A phenylalanine on one of the target's helices sits at the middle of this site, with a glutamate out to either side. The target is a bacterial 2-iminobutanoate/2-iminopropanoate deaminase, and the binder is a nanobody. Every structure and binding effect here is a computed estimate, not a measurement.

Target sequence: MVRKVYNAEGVAASGPYSHAVDAGEFVYFSGQTAMNTIDGPDLTGNIAAQTEQCFNNLFKVMAEADVTSEDVVKVNVYLTTMKNFDAMNEVYKTLFQAPYPARTCVAVLELPLGAEVEIEIVAKK

Starting nanobody: QVQLVESGGGSVQAGGSLRLSCAASGSLSRDVVVGWFRQAPGKEREGVAALINRFDVAYYANSVKGRFTVSLDNAKNTVYLQMNSLKPEDTALYYCAAELNLRVGPLPEEDYDYWGQGTQVTVSA

Structure prediction before any mutation:
């Protein structure tokens, strides 16, 4: 059986993963960091800009999968410190309308490529 | 308050191209969502394309995917719909529409507050 996948131009695939996998009723998305953006600027230390770019990368993949922000049912936000929560959340709150998707936000020890924010989503078709 | 005026419609033979323009009289914010809709005679109006300006992310109806491209020139305050490989089925009155508050995805027509009067596209066999 062959996976049905979506990949977006402008977003790098740096390893053995697809940008999204279509599982029928749900679409599962790989986590995105700002460092996945092809030819993007160095956003080290700029949490709001990294958050914006994470979502820009995800929204490009969502358009390939023909799903919208209203189809998102779960968001996972990974930070390298909870001190970055407010800067992340100021961007986040501009991107969704009530009723909101479910959300997990945690701090982890490290993220790939020196990122300080990583975001993944699940959407329902 | 925004006024939208479409232009660039006309008659073309199948396989041809047209570019529709939608000039906005007021400022279109970074957060604008632009929609192109069309209505063929005796049919309900349908969404054709949507552009999420903030992220430069576009959605297309399956019937036009790969043939049509939506864009926004912020300097000219003008929305474009580039229509290539036109088919007789694309014959319709085309409307542009704008919603000034960010939503990520195509919006239903009732969510757009600003509409143009439409421009006719006729595609001959």

Numbering runs sequentially along each chain, without an antibody scheme. In the starting model, the binder's Phe55, Val57 and Val104 gather around that central residue, the target's Phe59. The binder's Arg30 and Arg54 pair with the target's Glu52 on one side, and its Arg103 pairs with Glu70 on the other. Substitutions are always in the binder, and each candidate is built on and compared with the baseline, meaning the best design so far.

Modeling suggests that with R54Y the binder loses a great deal of affinity. Arg54, in CDR2, forms a salt bridge with the target's Glu52 and a hydrogen bond to its Thr94. With tyrosine there, the model cannot settle on a binding arrangement, so there are no new contacts to read. Tyrosine can donate a hydrogen bond, but it presumably lacks the charge and flexibility to serve both partners.

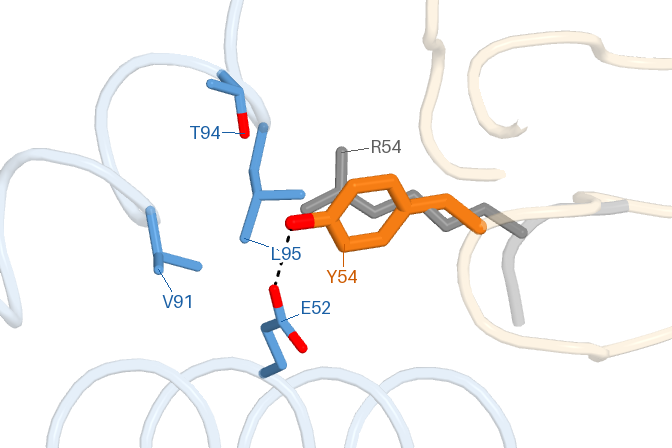
R54Y near the target's Glu52, Val91, Thr94 and Leu95, with the old side chain gray, the new one orange and target residues blue. Here and below, any dashes link polar atoms that lie close in one sampled model; only those that persist from model to model count as bonds in the text.

Introducing L102N sharply lowers the predicted affinity. Leu102, in CDR3, only grazes the target's Thr94, Leu95 and Gln97, yet the asparagine variant cannot be placed reliably. Such light contact hardly explains so large a drop. The leucine may shelter a hydrophobic edge or support its own loop, and a polar amide would do either job poorly.

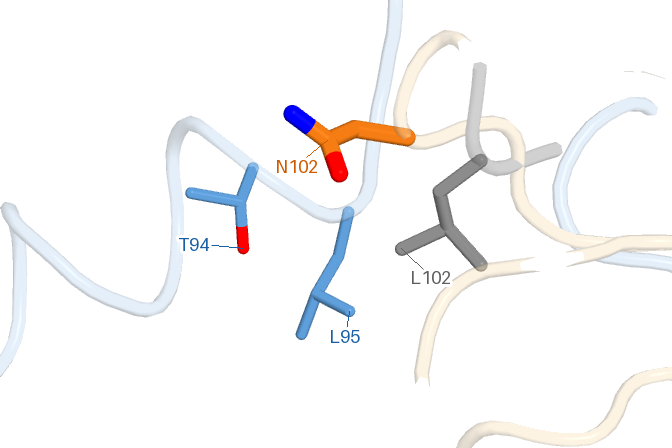
L102N beside the target's Thr94 and Leu95.

By the model's reckoning, the F55L variant is a much weaker binder than the baseline. The binder's Phe55, in CDR2, lies against the target's Glu52, Asn56, Phe59 and Leu95, and its backbone hydrogen-bonds to Asn56. Leucine leaves the complex uncertain. Since it is still hydrophobic, the likely problem is shape: a small branched side chain cannot cover the same surface as a flat ring.

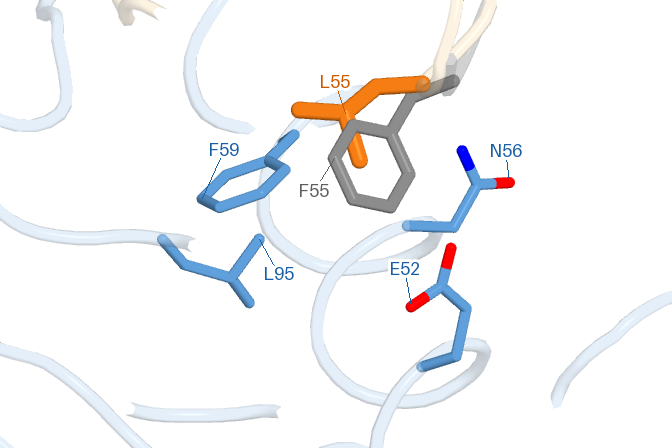
F55L, overlaid on the baseline pose, with the target's Glu52, Asn56, Phe59 and Leu95.

The short version for F55L+L102D: likely far worse binding. This removes the same ring and puts a carboxylate where Leu102 brushes the target's Leu95, and no dependable arrangement emerges. Charge beside a hydrophobic patch is usually costly, but F55L already causes a large drop alone, so all we learn is that aspartate does not rescue it.

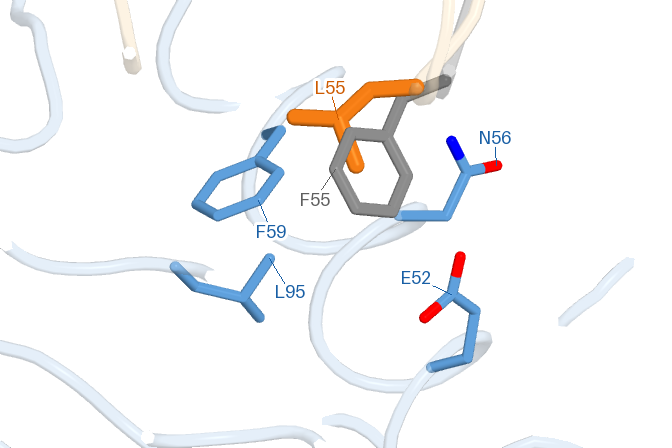
F55L, overlaid on the baseline pose, among the target's Glu52, Asn56, Phe59 and Leu95.

Set against the baseline, R30L+P106Y is predicted to underperform badly. Arg30, in CDR1, shares the target's Glu52 with Arg54, while Pro106, in CDR3, rests on the target's Thr68. The variant's position on the target is unresolved. Leucine cannot make a salt bridge, and tyrosine trades a compact, backbone-stiffening ring for a bulky side chain, so either could be responsible.

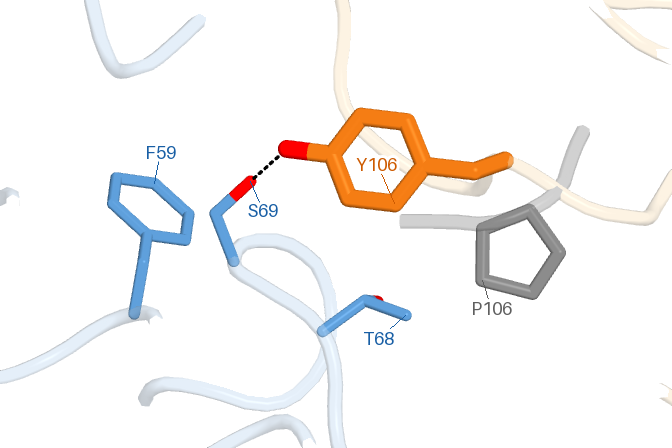
P106Y near the target's Phe59, Thr68 and Ser69.

With L102M+R103Y, modeling points to a steep loss of affinity. Methionine keeps position 102 hydrophobic next to the target's Leu95, but tyrosine removes the charge that pairs Arg103 with the target's Glu70. The model offers no trustworthy complex. The missing salt bridge is the obvious suspect, although methionine is not cleared, given how sensitive position 102 appears.

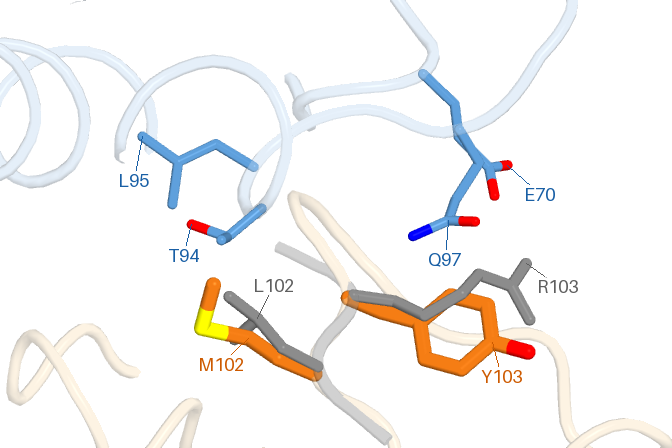
R103Y and L102M, overlaid on the baseline pose, with the target's Glu70, Thr94, Leu95 and Gln97.

Putting V57Q+V104L into the binder is expected to cut its affinity severely. Val57, in CDR2, contacts the target's Phe59 and Lys60. Val104, in CDR3, contacts Phe59 and Ser69 and hydrogen-bonds to Ser69 through its backbone, including a main-chain to main-chain link. No convincing binding mode survives. Glutamine brings polarity to the aromatic patch, and the longer leucine might push that backbone away from Ser69, but the effects cannot be separated.

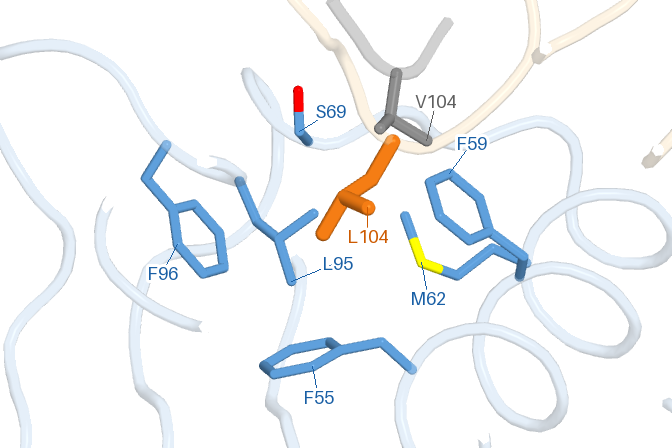
V104L among the target's Phe55, Phe59, Met62, Ser69, Leu95 and Phe96.

The model rates V33T+L102V as a much weaker binder than the baseline. Val33, in CDR1, has no consistent contact with the target, and threonine is nearly the same shape. Valine at 102 stays hydrophobic but has less reach toward the target's Leu95. The variant cannot be positioned with any certainty, and the old contacts are too sparse to say why.

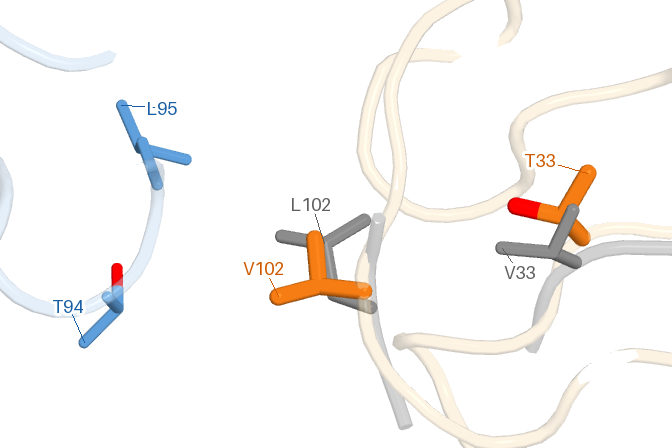
L102V and V33T, with the target's Thr94 and Leu95.

For G105M, the brief answer is likely worse binding, by a clear but less drastic margin. Gly105, in CDR3, only skims the target's Thr68, whereas methionine settles against Glu70. The binder's Ile52 gains contact with the target's Phe59, and Arg103 now leans on the target's Gln97.

In exchange, Arg103 loses its Glu70 salt bridge, and Val104 loses both its contact with Phe59 and its main-chain link to Ser69. The binder's Asp111 also ends up near Glu70, like charge against like charge. Adding a side chain here seems to displace the loop, costing more than the new contacts return.

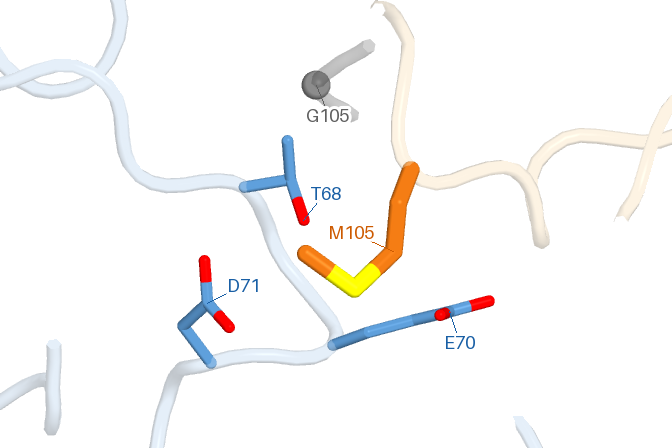
G105M, with the old binder overlaid on the new pose, near the target's Thr68, Glu70 and Asp71.

In the predicted comparison, R30Y+V57E falls far short of the baseline. Tyrosine removes Arg30's salt bridge with the target's Glu52, and glutamate replaces Val57's nonpolar contact with the target's Phe59 and Lys60. One could imagine the glutamate pairing with Lys60, but there is no credible complex to support that. Both the lost ion pair and a charge beside Phe59 are plausible costs.

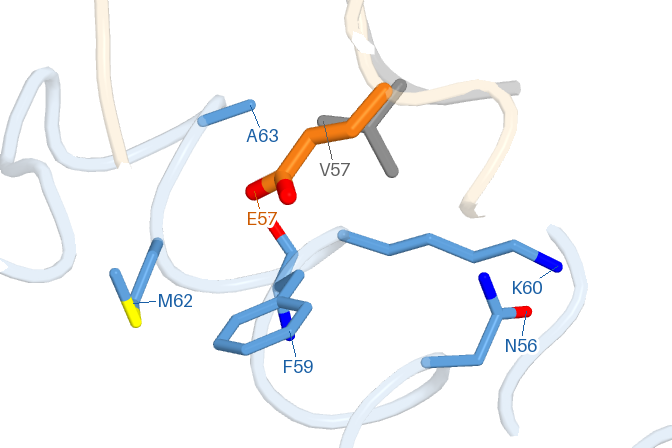
V57E, overlaid on the baseline pose, with the target's Asn56, Phe59, Lys60, Met62 and Ala63.

Modeling suggests that with V33T+Y112V the binder gains substantial affinity. Neither position 33 in CDR1 nor position 112 in CDR3 touches the target consistently, before or after. The visible change is that Arg103 now lies against the target's Glu70 as well as forming the salt bridge.

That hardly accounts for the size of the gain, which may come indirectly from how CDR3 sits. Neither substitution is tested alone, so the credit belongs to the pair, though threonine at 33 is evidently compatible with a good design. Both are carried forward into the new baseline.

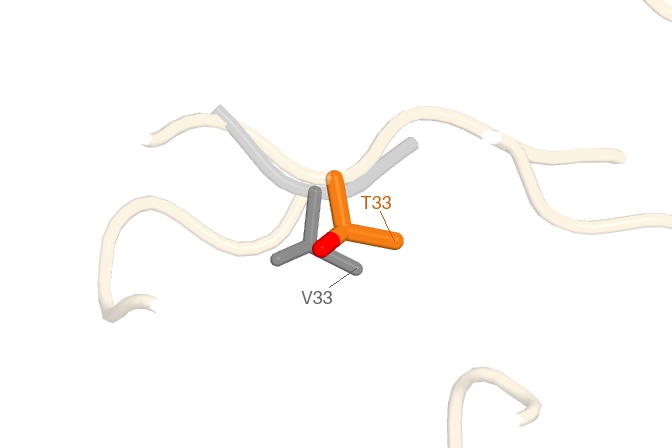
V33T, with no target residue close enough to be drawn.

Introducing R30I+Y59H lowers the computed affinity dramatically. Isoleucine gives up Arg30's salt bridge with the target's Glu52. The binder's Tyr59, in CDR2, rests on the target's Ala63 and Val67 and hydrogen-bonds to the Val67 backbone, which the shorter histidine may not reach. The model loses track of where the binder belongs. Leucine, tyrosine and isoleucine at 30 have each fared badly, though always alongside another substitution.

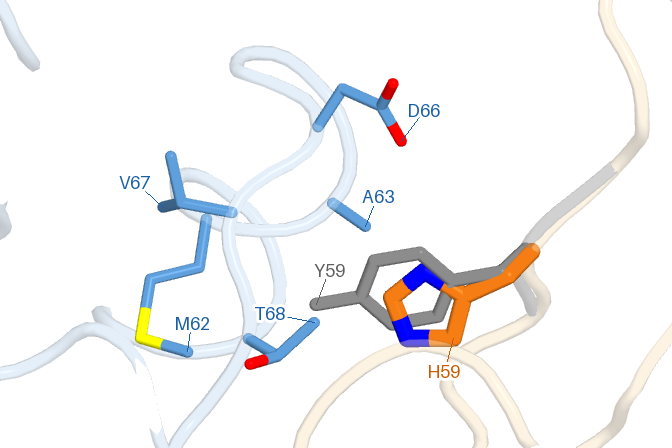
Y59H, overlaid on the baseline pose, with the target's Met62, Ala63, Asp66, Val67 and Thr68.

As the model sees it, R54K+G105D binds far more weakly than the baseline. Lysine keeps the charge facing the target's Glu52, but lacks the branched guanidinium with which Arg54 also engages Thr94. Aspartate replaces the glycine by the target's Thr68, adding bulk and negative charge near Glu70. The resulting complex is too uncertain to tell which matters more.

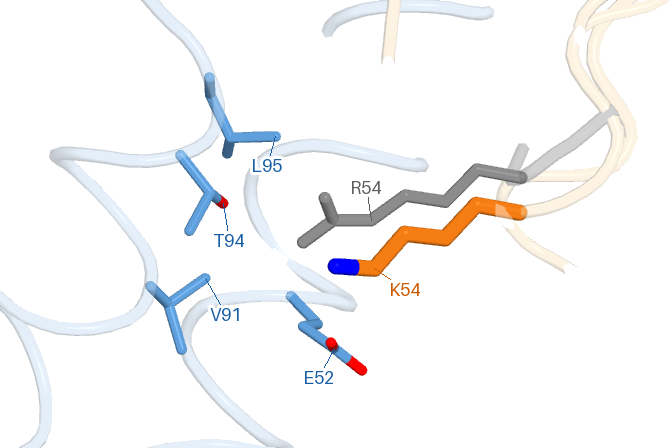
R54K with the target's Glu52, Val91, Thr94 and Leu95.

In short, R54K+R103K likely means much worse binding. Lys54 keeps the salt bridge to the target's Glu52 but drops the hydrogen bond to Thr94. Lys103 leaves Glu70 altogether and merely brushes the target's Gln97. The binder's Leu102, which sits against Leu95 in this baseline, loses that contact, and Val104 no longer nestles against Ser69. Net charge is unchanged, so arginine's reach and hydrogen-bonding geometry appear to matter at one or both positions.

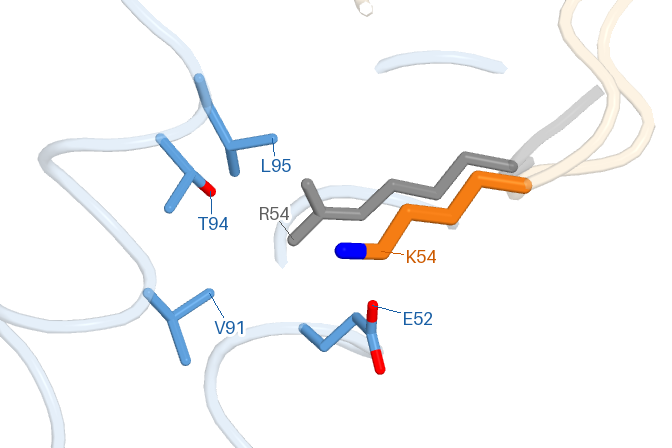
R54K, from the R54K+R103K candidate, beside the target's Glu52, Val91, Thr94 and Leu95.

Next to the baseline, A58I+G105K is predicted to trail by a wide margin. Position 58, in CDR2, makes only glancing contact with the target's Ala63 as either residue. Lys105 looks attractive, lying along the target's Thr68 and Glu70 and forming a salt bridge with the latter. However, Leu102 comes off Leu95 and Arg103 loses its close fit against Glu70. Isoleucine may contribute, but as with methionine, a side chain at 105 seems to gain contacts at its neighbors' expense.

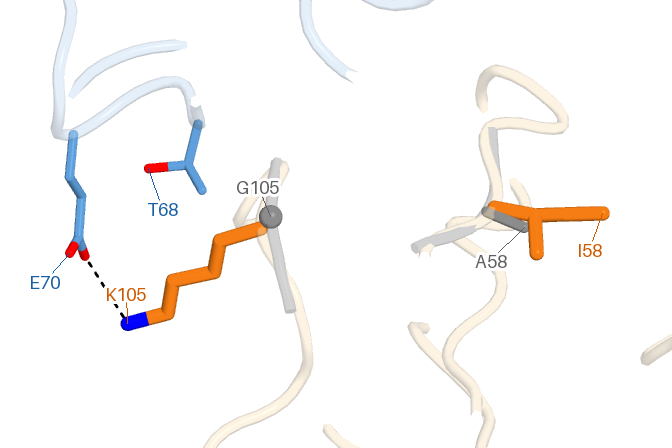
G105K and A58I, with the target's Thr68 and Glu70.

Upon P108R, modeling indicates a large gain in affinity. Pro108, in CDR3, has no lasting contact with the target, while arginine reaches Glu70 and forms a salt bridge. Arg103 still rests against Glu70, although its own salt bridge is no longer evident. Position 108 probably works because it supplies charge while leaving Leu102, Val104 and Gly105 in place, though removing the proline could also help the loop. This substitution is kept.

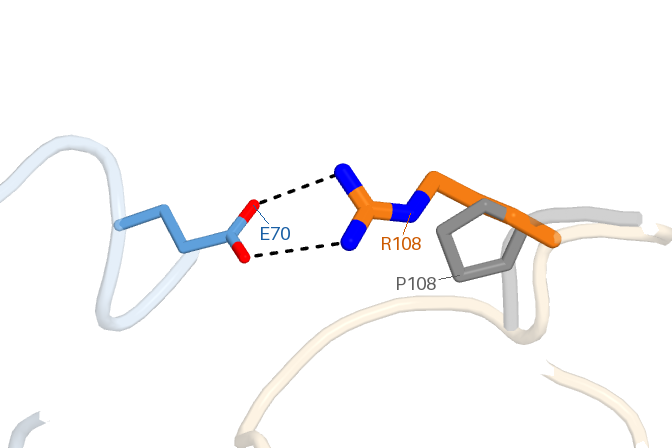
P108R with the target's Glu70.

The best design overall is V33T+Y112V+P108R, which has a confidently modeled interface and is predicted to bind far better than the starting nanobody.

Its sequence: QVQLVESGGGSVQAGGSLRLSCAASGSLSRDVTVGWFRQAPGKEREGVAALINRFDVAYYANSVKGRFTVSLDNAKNTVYLQMNSLKPEDTALYYCAAELNLRVGPLREEDVDYWGQGTQVTVSA

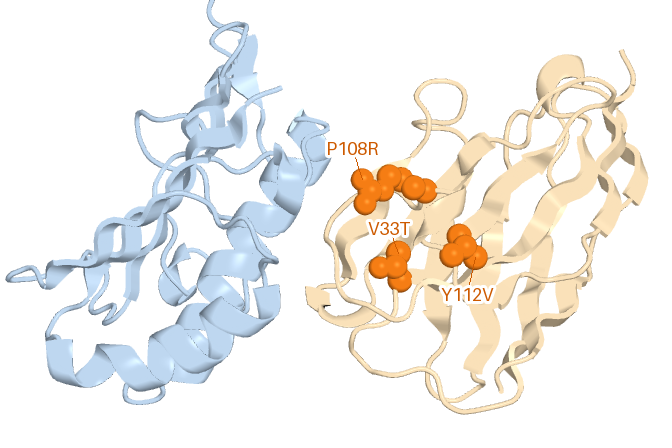
The whole final complex, with the target pale blue, the binder pale orange and side chains that differ from the start as orange spheres.

For this target, the predictions favor a closely fitted hydrophobic center with arginines on both flanks. Around the target's Phe59, the binder does best with an aromatic ring at 55 and compact valines at 57 and 104, the latter holding its backbone against Ser69. Leucine at 102 suits Leu95, and tyrosine at 59 suits Ala63 and Val67. Arg30 and Arg54 serve Glu52, with Arg54 also reaching Thr94, while Arg103 and Arg108 serve Glu70. The evidence is most direct for 54, 55, 102, 105 and 108, each changed alone; the rest leans on paired substitutions and modeled contacts.

The predictions argue against shrinking Phe55, putting polar groups into the hydrophobic center, treating lysine as interchangeable with arginine, or giving Gly105 a side chain. They favor keeping Thr33 and Val112 together and adding charge from a previously idle position such as 108, where the existing CDR3 fit can stay largely intact.